# Side-chain replacements in a minibinder against a zinc carboxypeptidase-related protein

The target is a zinc carboxypeptidase-related protein from Pseudomonadota.

Target sequence: MYPKIHFPVNELNKIQQLIELGGGNVQHEILDTVEFRGYRLPLYLIKVGAAGPDKPALALTGGVHGLEKIGTQVILAFMESLLKQLTWDEGLKEELNHLQLYFLPALNPAGMMRKTRANGNGIDLMRNAPVDAEARVPPLLGGHRLTTRIPWYRGQKGQSMEKEAVALCDFIRERLFPAPFSMALDCHSGFGFNDQIWFPYAYSKEPIFHLPEIFALRNLLFETYPNHVYTFEPQSRVYTSHGDLWDYLYMEAKTANRLFLPITMEMGSWLWIKKNPRQLIQLLGFFHPVLPHRLRRVLRRHLIFIDFLKNAVRSYGNWLPDKRQRKHYELAALSLWYES

Starting binder sequence: GESMGNMNLTREERREVIRQLQQGLDELRGKGDFNPELRRFFRRIEAIYRRARRLFEAGRDPREIDRLLYIVRMLQLQYIKMVAYYKRLRKAAQ

Folding the sequences together gives this model.
Amino acid sequence: MYPKIHFPVNELNKIQQLIELGGGNVQHEILDTVEFRGYRLPLYLIKVGAAGPDKPALALTGGVHGLEKIGTQVILAFMESLLKQLTWDEGLKEELNHLQLYFLPALNPAGMMRKTRANGNGIDLMRNAPVDAEARVPPLLGGHRLTTRIPWYRGQKGQSMEKEAVALCDFIRERLFPAPFSMALDCHSGFGFNDQIWFPYAYSKEPIFHLPEIFALRNLLFETYPNHVYTFEPQSRVYTSHGDLWDYLYMEAKTANRLFLPITMEMGSWLWIKKNPRQLIQLLGFFHPVLPHRLRRVLRRHLIFIDFLKNAVRSYGNWLPDKRQRKHYELAALSLWYES
Amino acid sequence: GESMGNMNLTREERREVIRQLQQGLDELRGKGDFNPELRRFFRRIEAIYRRARRLFEAGRDPREIDRLLYIVRMLQLQYIKMVAYYKRLRKAAQ
């Protein structure tokens, strides 16, 4: 057991508490350490469930952008409930023998401490992968190489990916790609009317090869929870961007003939923009204070989705399409998401 | 902590941000015209952008310019998401 360290990032302290709470039910490691303002900030990875790579795998990732603390908090709330349930729920213990479940709750602790979207070096981790968009991206928003002082900075051309990005990619490659089926759910928040589920690509308006499998997941969600609130669409239908880590990983998995499906939860922490744009400036500065007292309500909504996804990944053989279904699902998905 | 609106840009960086925001606004112009709320929202973005540009051209209030330019960037992102959302609603109603 590691000595307890007090971090200036509350979410890291919570991770330490949950590792202790989990005891023998969890394995944990530090993927890497980021130094920022005199602190050594660990990138914690926690594993629960099946030991062997022959079981399906789900990774829950969050805190890629330091301002989006709700993503980390949703993952930690789910983890806490799961670990407490394991003390008494024999059904859950049996279920976890058939699933590898990984938690990477705080990928960008330097950004969380800094209270910025970017990491400690001013780089946007979701613009940092060596993937250029095929078409024109929204200026600045889609990624740029101008300066660390402007959000969405990619880093310099030819520069290696940031430590946090490398740590994520190595983890996914080593732990998720070998599974017979794996998914990652990356938890983000931002302005928006509704909560959204996005899937690749961000760099291209072309459909992914595994579009039928994503469509099958959508159908399973819509059938099982017909009153859910999520929109479910490719990210490129909203906008395109350079340097997306999940595009990079998805393409690498596909090239290696691995079935790995990353999706993004974009949680709408919406504060309605009235007719006064000066109020928007104030609200942006208080994103996090508005959320904390409503955190319980937000958590319950998204914990249901995470639990659904956990069960869907465990049971992948029951809903993934066969060869004939793939043809039908591809046509339906193209009509739904890629045709006017 | 740090204010998201306080970037402390150099003048050269401000000029380049303004150039790119103008380009972004030009690309977005008209995309939401099918919906009155989107039209109003885009006009508000343009008004904030024009204020920042006037201050920049006057050589005045660099911190206010940086704050306004940051707001325009965030509002462009919001507008893009709103257009996509309202297009989905319109398509579903057809």

All structures here are computed, and the effects on binding are estimates drawn from them, untested by experiment.

1. With Arg44Tyr, Leu75Phe and Ala84Ile included, the binder is predicted to fall far below the baseline, which is the best design so far and here the starting one. In that design, Arg44 in helix 2 hydrogen-bonds to the backbone of target Lys275 and rests against Pro277, while Leu75 and Ala84 in helix 3 meet target Leu280 and Val238. The variant has no reliable modelled placement. A lost hydrogen bond or crowding by larger hydrophobic groups could be responsible, but the effects cannot be separated. All three replacements are discarded.

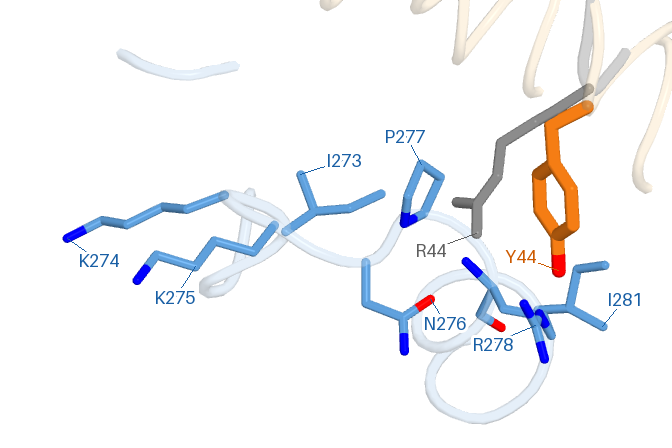
Arg44Tyr near target Lys275, Pro277 and Ile281, with the old side chain in gray, the new one in orange and target residues in blue. Each close-up shows one of several predicted models, with close polar atoms joined by dashes; the text goes by what most predictions agree on, which may be fewer bonds.

2. Following Leu77Glu, predicted affinity increases relative to the baseline. Leu77, in helix 3, lies against target Leu141 and Tyr239, and glutamate keeps only the Leu141 contact. Next door, binder Gln78 gains a hydrogen bond to the backbone of target Gly192, although binder Glu27 and Arg88 lose some packing. The new backbone bond may contribute, but the contacts of residue 77 itself do not explain the gain. This variant becomes the baseline.

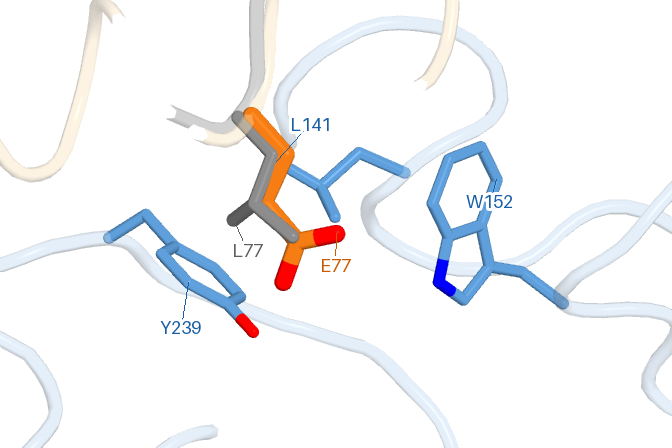
Leu77Glu with target Leu141, Trp152 and Tyr239.

3. The Glu57Asp variant is computed to bind on par with the baseline. Neither acid makes a lasting target contact from this helix 2 position, so shortening the side chain plausibly matters little, even though binder Glu2 and Phe41 pick up contacts elsewhere. The baseline is unchanged.

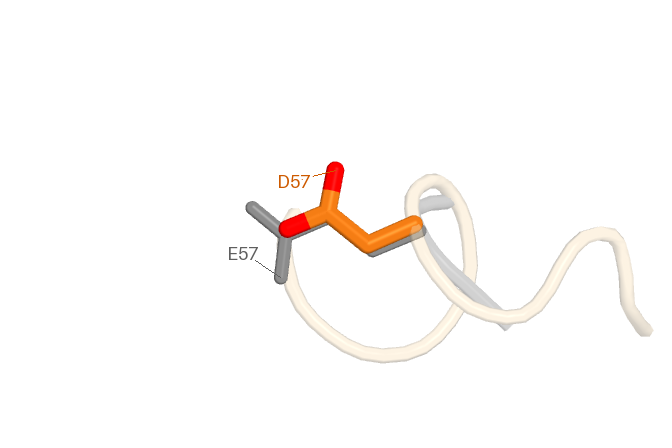
Glu57Asp, with no target residue near enough to be drawn.

4. For Glu77Asp, the affinity prediction is a large decline from the baseline. Both residues touch target Leu141, and binder Met7 even gains a contact with target Ile150, so the contacts leave the loss unexplained. Aspartate holds its charge closer to the backbone and favors helices less than either glutamate or leucine, which may account for it. Glu77 stays.

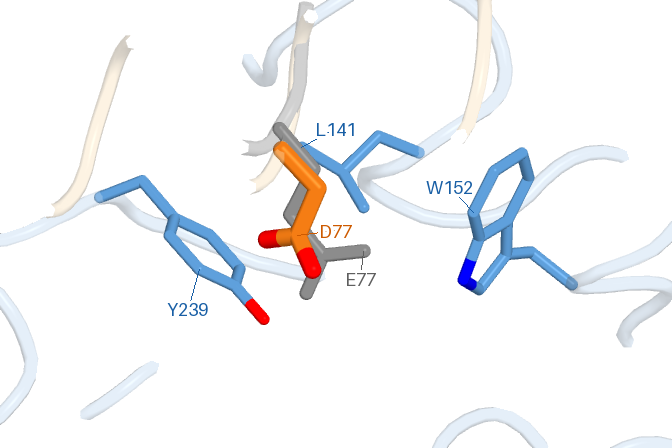
Glu77Asp with target Leu141, Trp152 and Tyr239.

5. With Tyr85Ala in place, the binder is expected to track the baseline closely. The tyrosine in helix 3 lies against target Phe193 and Asn194, whereas alanine only grazes Asn194, and the binder shifts on the target. The ring thus appears dispensable, perhaps because the shift compensates for its loss. The replacement is not adopted.

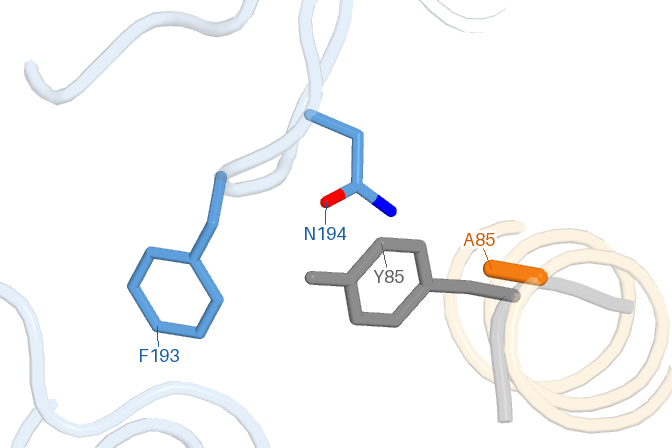
Tyr85Ala with target Phe193 and Asn194.

6. Modelled affinity after Glu2Met is maintained at about the baseline level. Glu2, in the binder's N-terminal loop, brushes target Lys115, while methionine settles against target Phe287. Methionine is a natural partner for an aromatic ring, but a contact made from a probably mobile chain end may be worth little. Glu2 is retained.

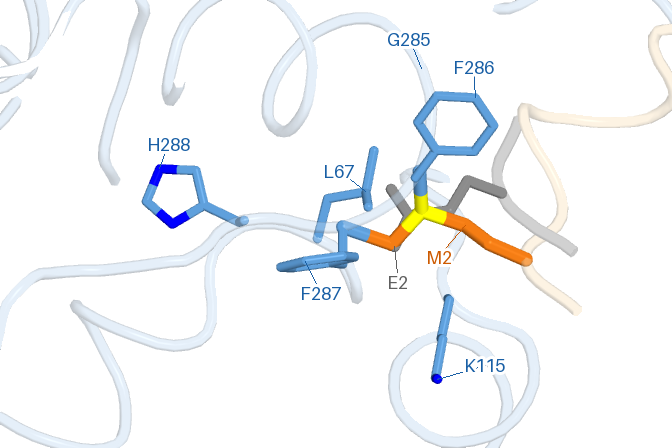
Glu2Met with target Lys115, Phe286 and Phe287.

7. Binding of the Glu27Val variant is predicted to be weaker than that of the baseline. Glu27, in helix 1, rests against target Pro139; valine loses this contact and only skims target Arg136. An acid probably suits the neighborhood of that arginine better than a hydrophobic, β-branched residue, which is also less favorable in a helix. Valine is rejected.

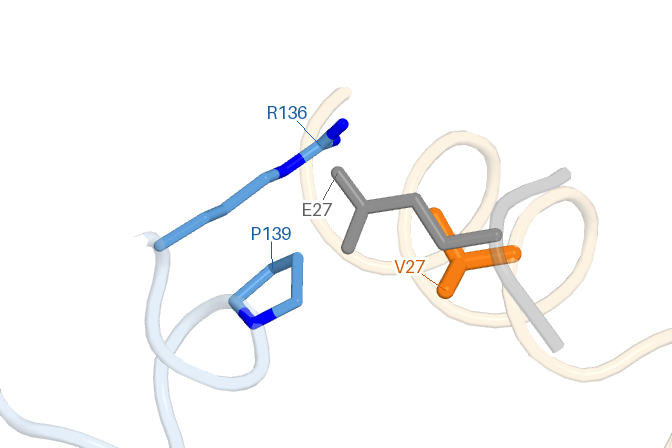
Glu27Val with target Arg136 and Pro139.

8. For Ser3Tyr, Met7Trp and Gln20Asp together, the computed result is a steep drop in affinity from the baseline. In the binder's N-terminal loop, Ser3 lightly touches target Leu67, Lys115 and Thr116, and Met7 has no persistent partner. Gln20, in helix 1, lies against target Leu140. No dependable binding arrangement emerges for the variant. Bulky rings in the loop or a short acid beside a leucine might be at fault, but none is tested separately, and none is kept.

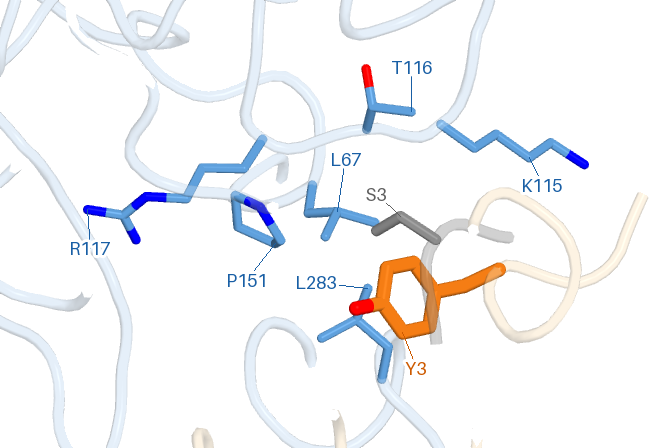
Ser3Tyr with target Leu67, Lys115, Thr116 and Arg117.

9. Carrying Ser3Phe, the binder is predicted to stay close to the baseline. The faint contacts of serine with target Leu67, Lys115 and Thr116 give way to packing against target Phe287. As with Met2, reaching this ring brings no evident benefit. An aromatic residue is nonetheless tolerated at position 3, which suggests that bulk there does not by itself explain variant 8. Ser3 remains.

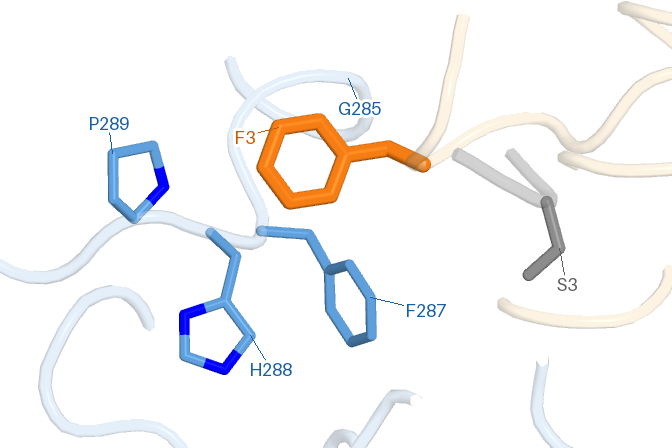
Ser3Phe near target Phe287, His288 and Pro289, with the old binder superimposed on the new pose.

10. After Arg14Lys, estimated affinity holds level with the baseline. This helix 1 position keeps its positive charge and has no stable target contact with either residue. Binder Gln23 gains a hydrogen bond to target Arg136, without apparent advantage. The replacement is not carried forward.

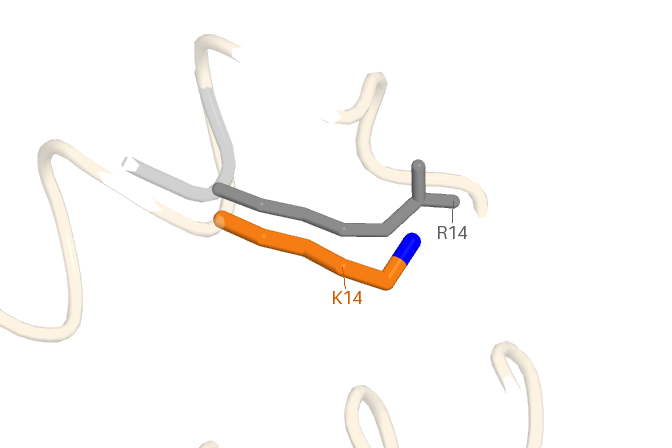
Arg14Lys, with no target residue close enough to appear.

11. The variant combining Met4Glu, Glu27Asp and Glu57Asp is predicted to bind more strongly than the baseline. Met4, in the N-terminal loop, has no regular partner, but Glu4 lies against target Leu67, Arg117 and Pro151 and hydrogen-bonds to the Arg117 backbone. In helix 1, Asp27 trades the Pro139 contact of glutamate for a salt bridge with target Arg136. Binder Lys91 also gains hydrogen bonds to the backbone of target Ser335 and Leu336.

Asp57 remains out of contact and made little difference alone in variant 3. The acids placed beside target arginines are therefore the likelier contributors, though neither can be credited individually. All three replacements enter the baseline.

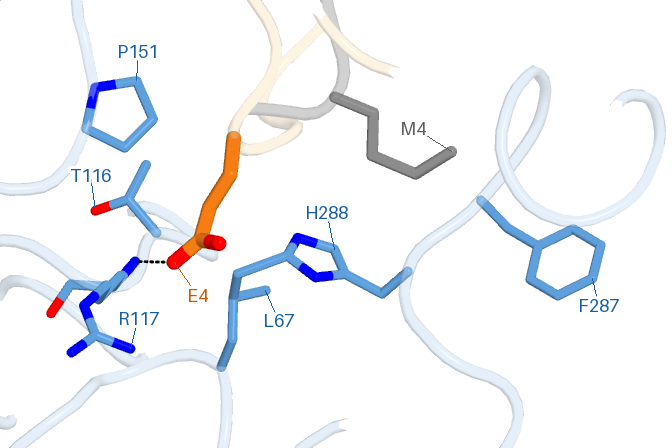
Met4Glu with target Leu67, Thr116, Arg117 and Pro151.

12. For Arg73Met, the affinity estimate is an improvement over the baseline. Arg73, in helix 3, lies against target Leu140, Pro151 and Trp152, and methionine keeps the proline and tryptophan contacts. A flexible, uncharged side chain probably covers these rings without the cost of partly burying a charge. Binder Tyr70 gains contacts with target Pro151 and Leu283, and binder Glu4 forms a salt bridge with target Arg117.

Binder Lys91 also moves away from the like charge of target Arg237, though it loses its bond to Leu336, and binder Met74 parts from target Phe191. Met73 joins the baseline.

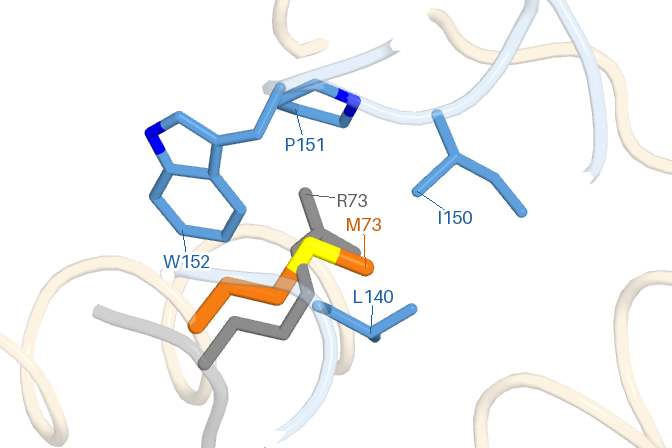
Arg73Met with target Leu140, Ile150, Pro151 and Trp152.

13. With Glu13Gln, Glu16Met and Gln23His, all in helix 1, the binder is expected to roughly match the baseline. Gln13 preserves the hydrogen bond and packing with target Thr147 but gives up the salt bridge to Arg149. Met16 meets target Leu146 as glutamate does, and His23 makes looser contact than glutamine with target Arg136 and Pro139. The backbone of binder Asn8 gains a hydrogen bond to Arg149. The changes may be individually small or may cancel, and none is adopted.

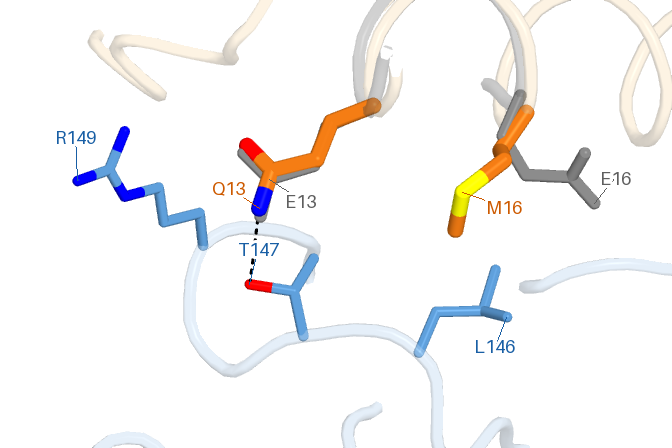
Glu13Gln and Glu16Met with target Leu146, Thr147 and Arg149.

14. Following Met7Gln, Gly24Trp and Arg88Phe, computed affinity decreases relative to the baseline. Loop residue 7 stays marginal near target Arg149, and Trp24 in helix 1 covers target Pro139, which glycine hardly reaches. In helix 3, Phe88 meets target Thr231 but forfeits the salt bridge of Arg88 with target Glu233. Binder Glu4 also loses its salt bridge to target Arg117, and binder Gln20 its Pro139 contact. Lost charge pairing may outweigh the added aromatic packing, although no single replacement can be blamed. The baseline stands.

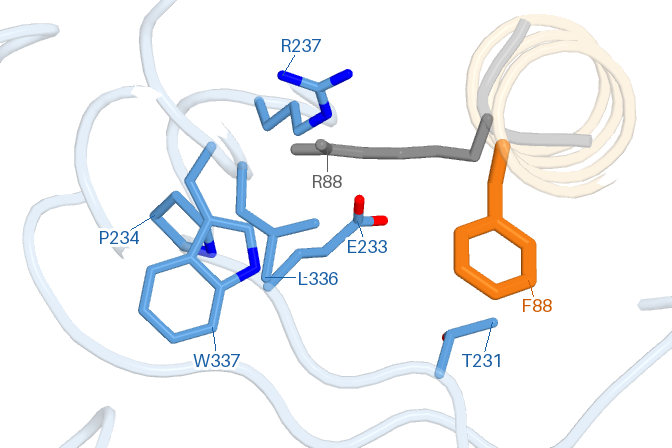
Arg88Phe with target Thr231, Glu233 and Arg237.

15. The Leu9Ile variant has a modelled affinity comparable to that of the baseline. In the loop before helix 1, leucine touches target Arg149 and Ile150, whereas isoleucine touches only Arg149 and binder Met7 takes up the Ile150 contact. Binder Glu4 and Glu13 lose their salt bridges, while binder Arg88 escapes the like charge of target Arg237. These changes may offset one another, and they caution against treating any one salt bridge as essential. Leu9 is kept.

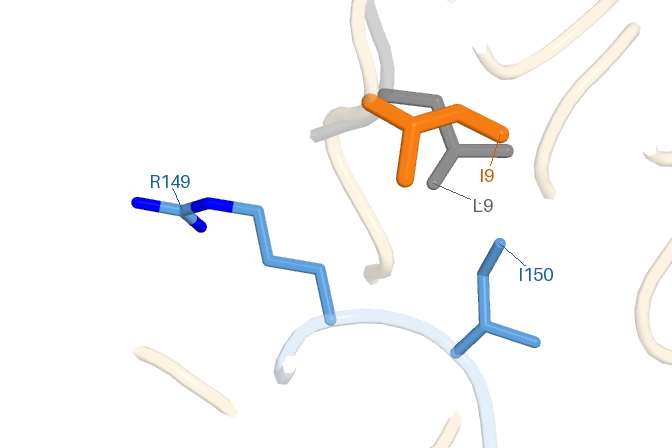
Leu9Ile with target Arg149 and Ile150.

16. For Gln78Arg, the prediction is no real departure from baseline affinity. Both helix 3 side chains lie against target Phe191 and hydrogen-bond to the backbone of Gly192, although arginine loses the packing against that glycine. The position seems to accept either long hydrogen-bond donor, with no reward for added charge. Gln78 stays.

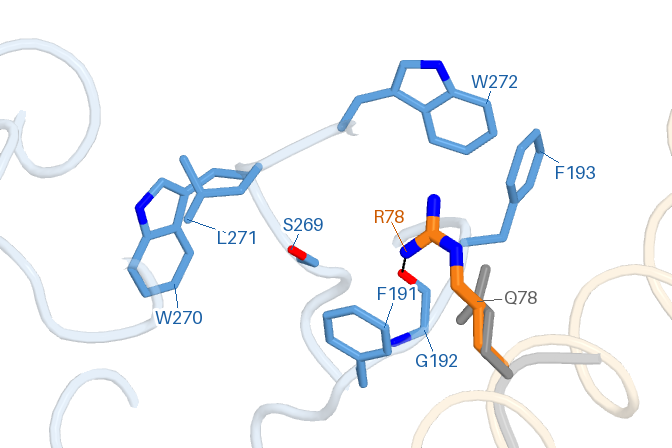
Gln78Arg with target Phe191, Gly192 and Phe193.

The best design overall is variant 12, which carries Met4Glu, Glu27Asp, Glu57Asp, Arg73Met and Leu77Glu. It is predicted to bind far better than the starting design, with a confidently modelled interface.

Final binder sequence: GESEGNMNLTREERREVIRQLQQGLDDLRGKGDFNPELRRFFRRIEAIYRRARRLFDAGRDPREIDRLLYIVMMLQEQYIKMVAYYKRLRKAAQ

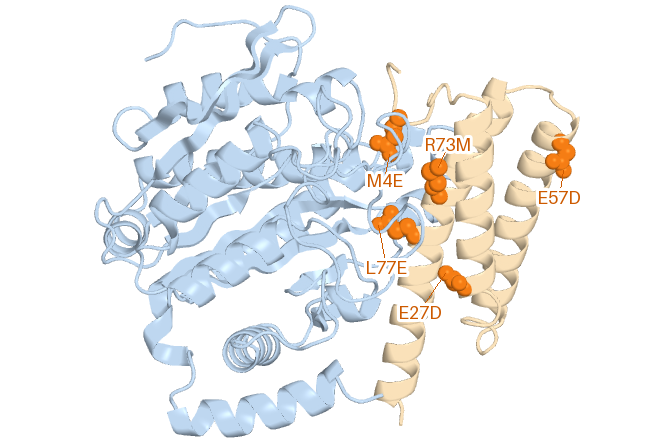
The whole final complex, with the target in pale blue, the binder in pale orange and the side chains that differ from the start as orange spheres.

Against this target, the predictions favor a largely hydrophobic contact surface with well-placed polar groups. Binder helix 3 carries much of it: Tyr70, Met73 and Met74 cover target Pro151 and Trp152, while Ile80 and Ala84 meet target Val238. Methionine is preferred to arginine at position 73. Position 77 favors glutamate, which in the final model touches target Leu141 and hydrogen-bonds to Tyr239 despite lying near Glu266. Position 78 accepts a long donor to the target Gly192 backbone, and basic Lys81 and Arg88 pair with target Glu266 and Glu233.

From helix 1, Val17, Gln20 and Leu21 cover target Ile150, Pro139 and Leu140. Acids at binder positions 4 and 27, favored as part of a combined change, face target Arg117 and Arg136.

The predictions most clearly disfavor aspartate at binder position 77 and valine at position 27. They also disfavor the combinations in variants 1, 8 and 14, each of which introduces several aromatic residues without revealing which replacement is responsible. Hydrophobic residues at positions 2 and 3, and conservative replacements at 9, 14 and 57, offer no predicted gain on their own.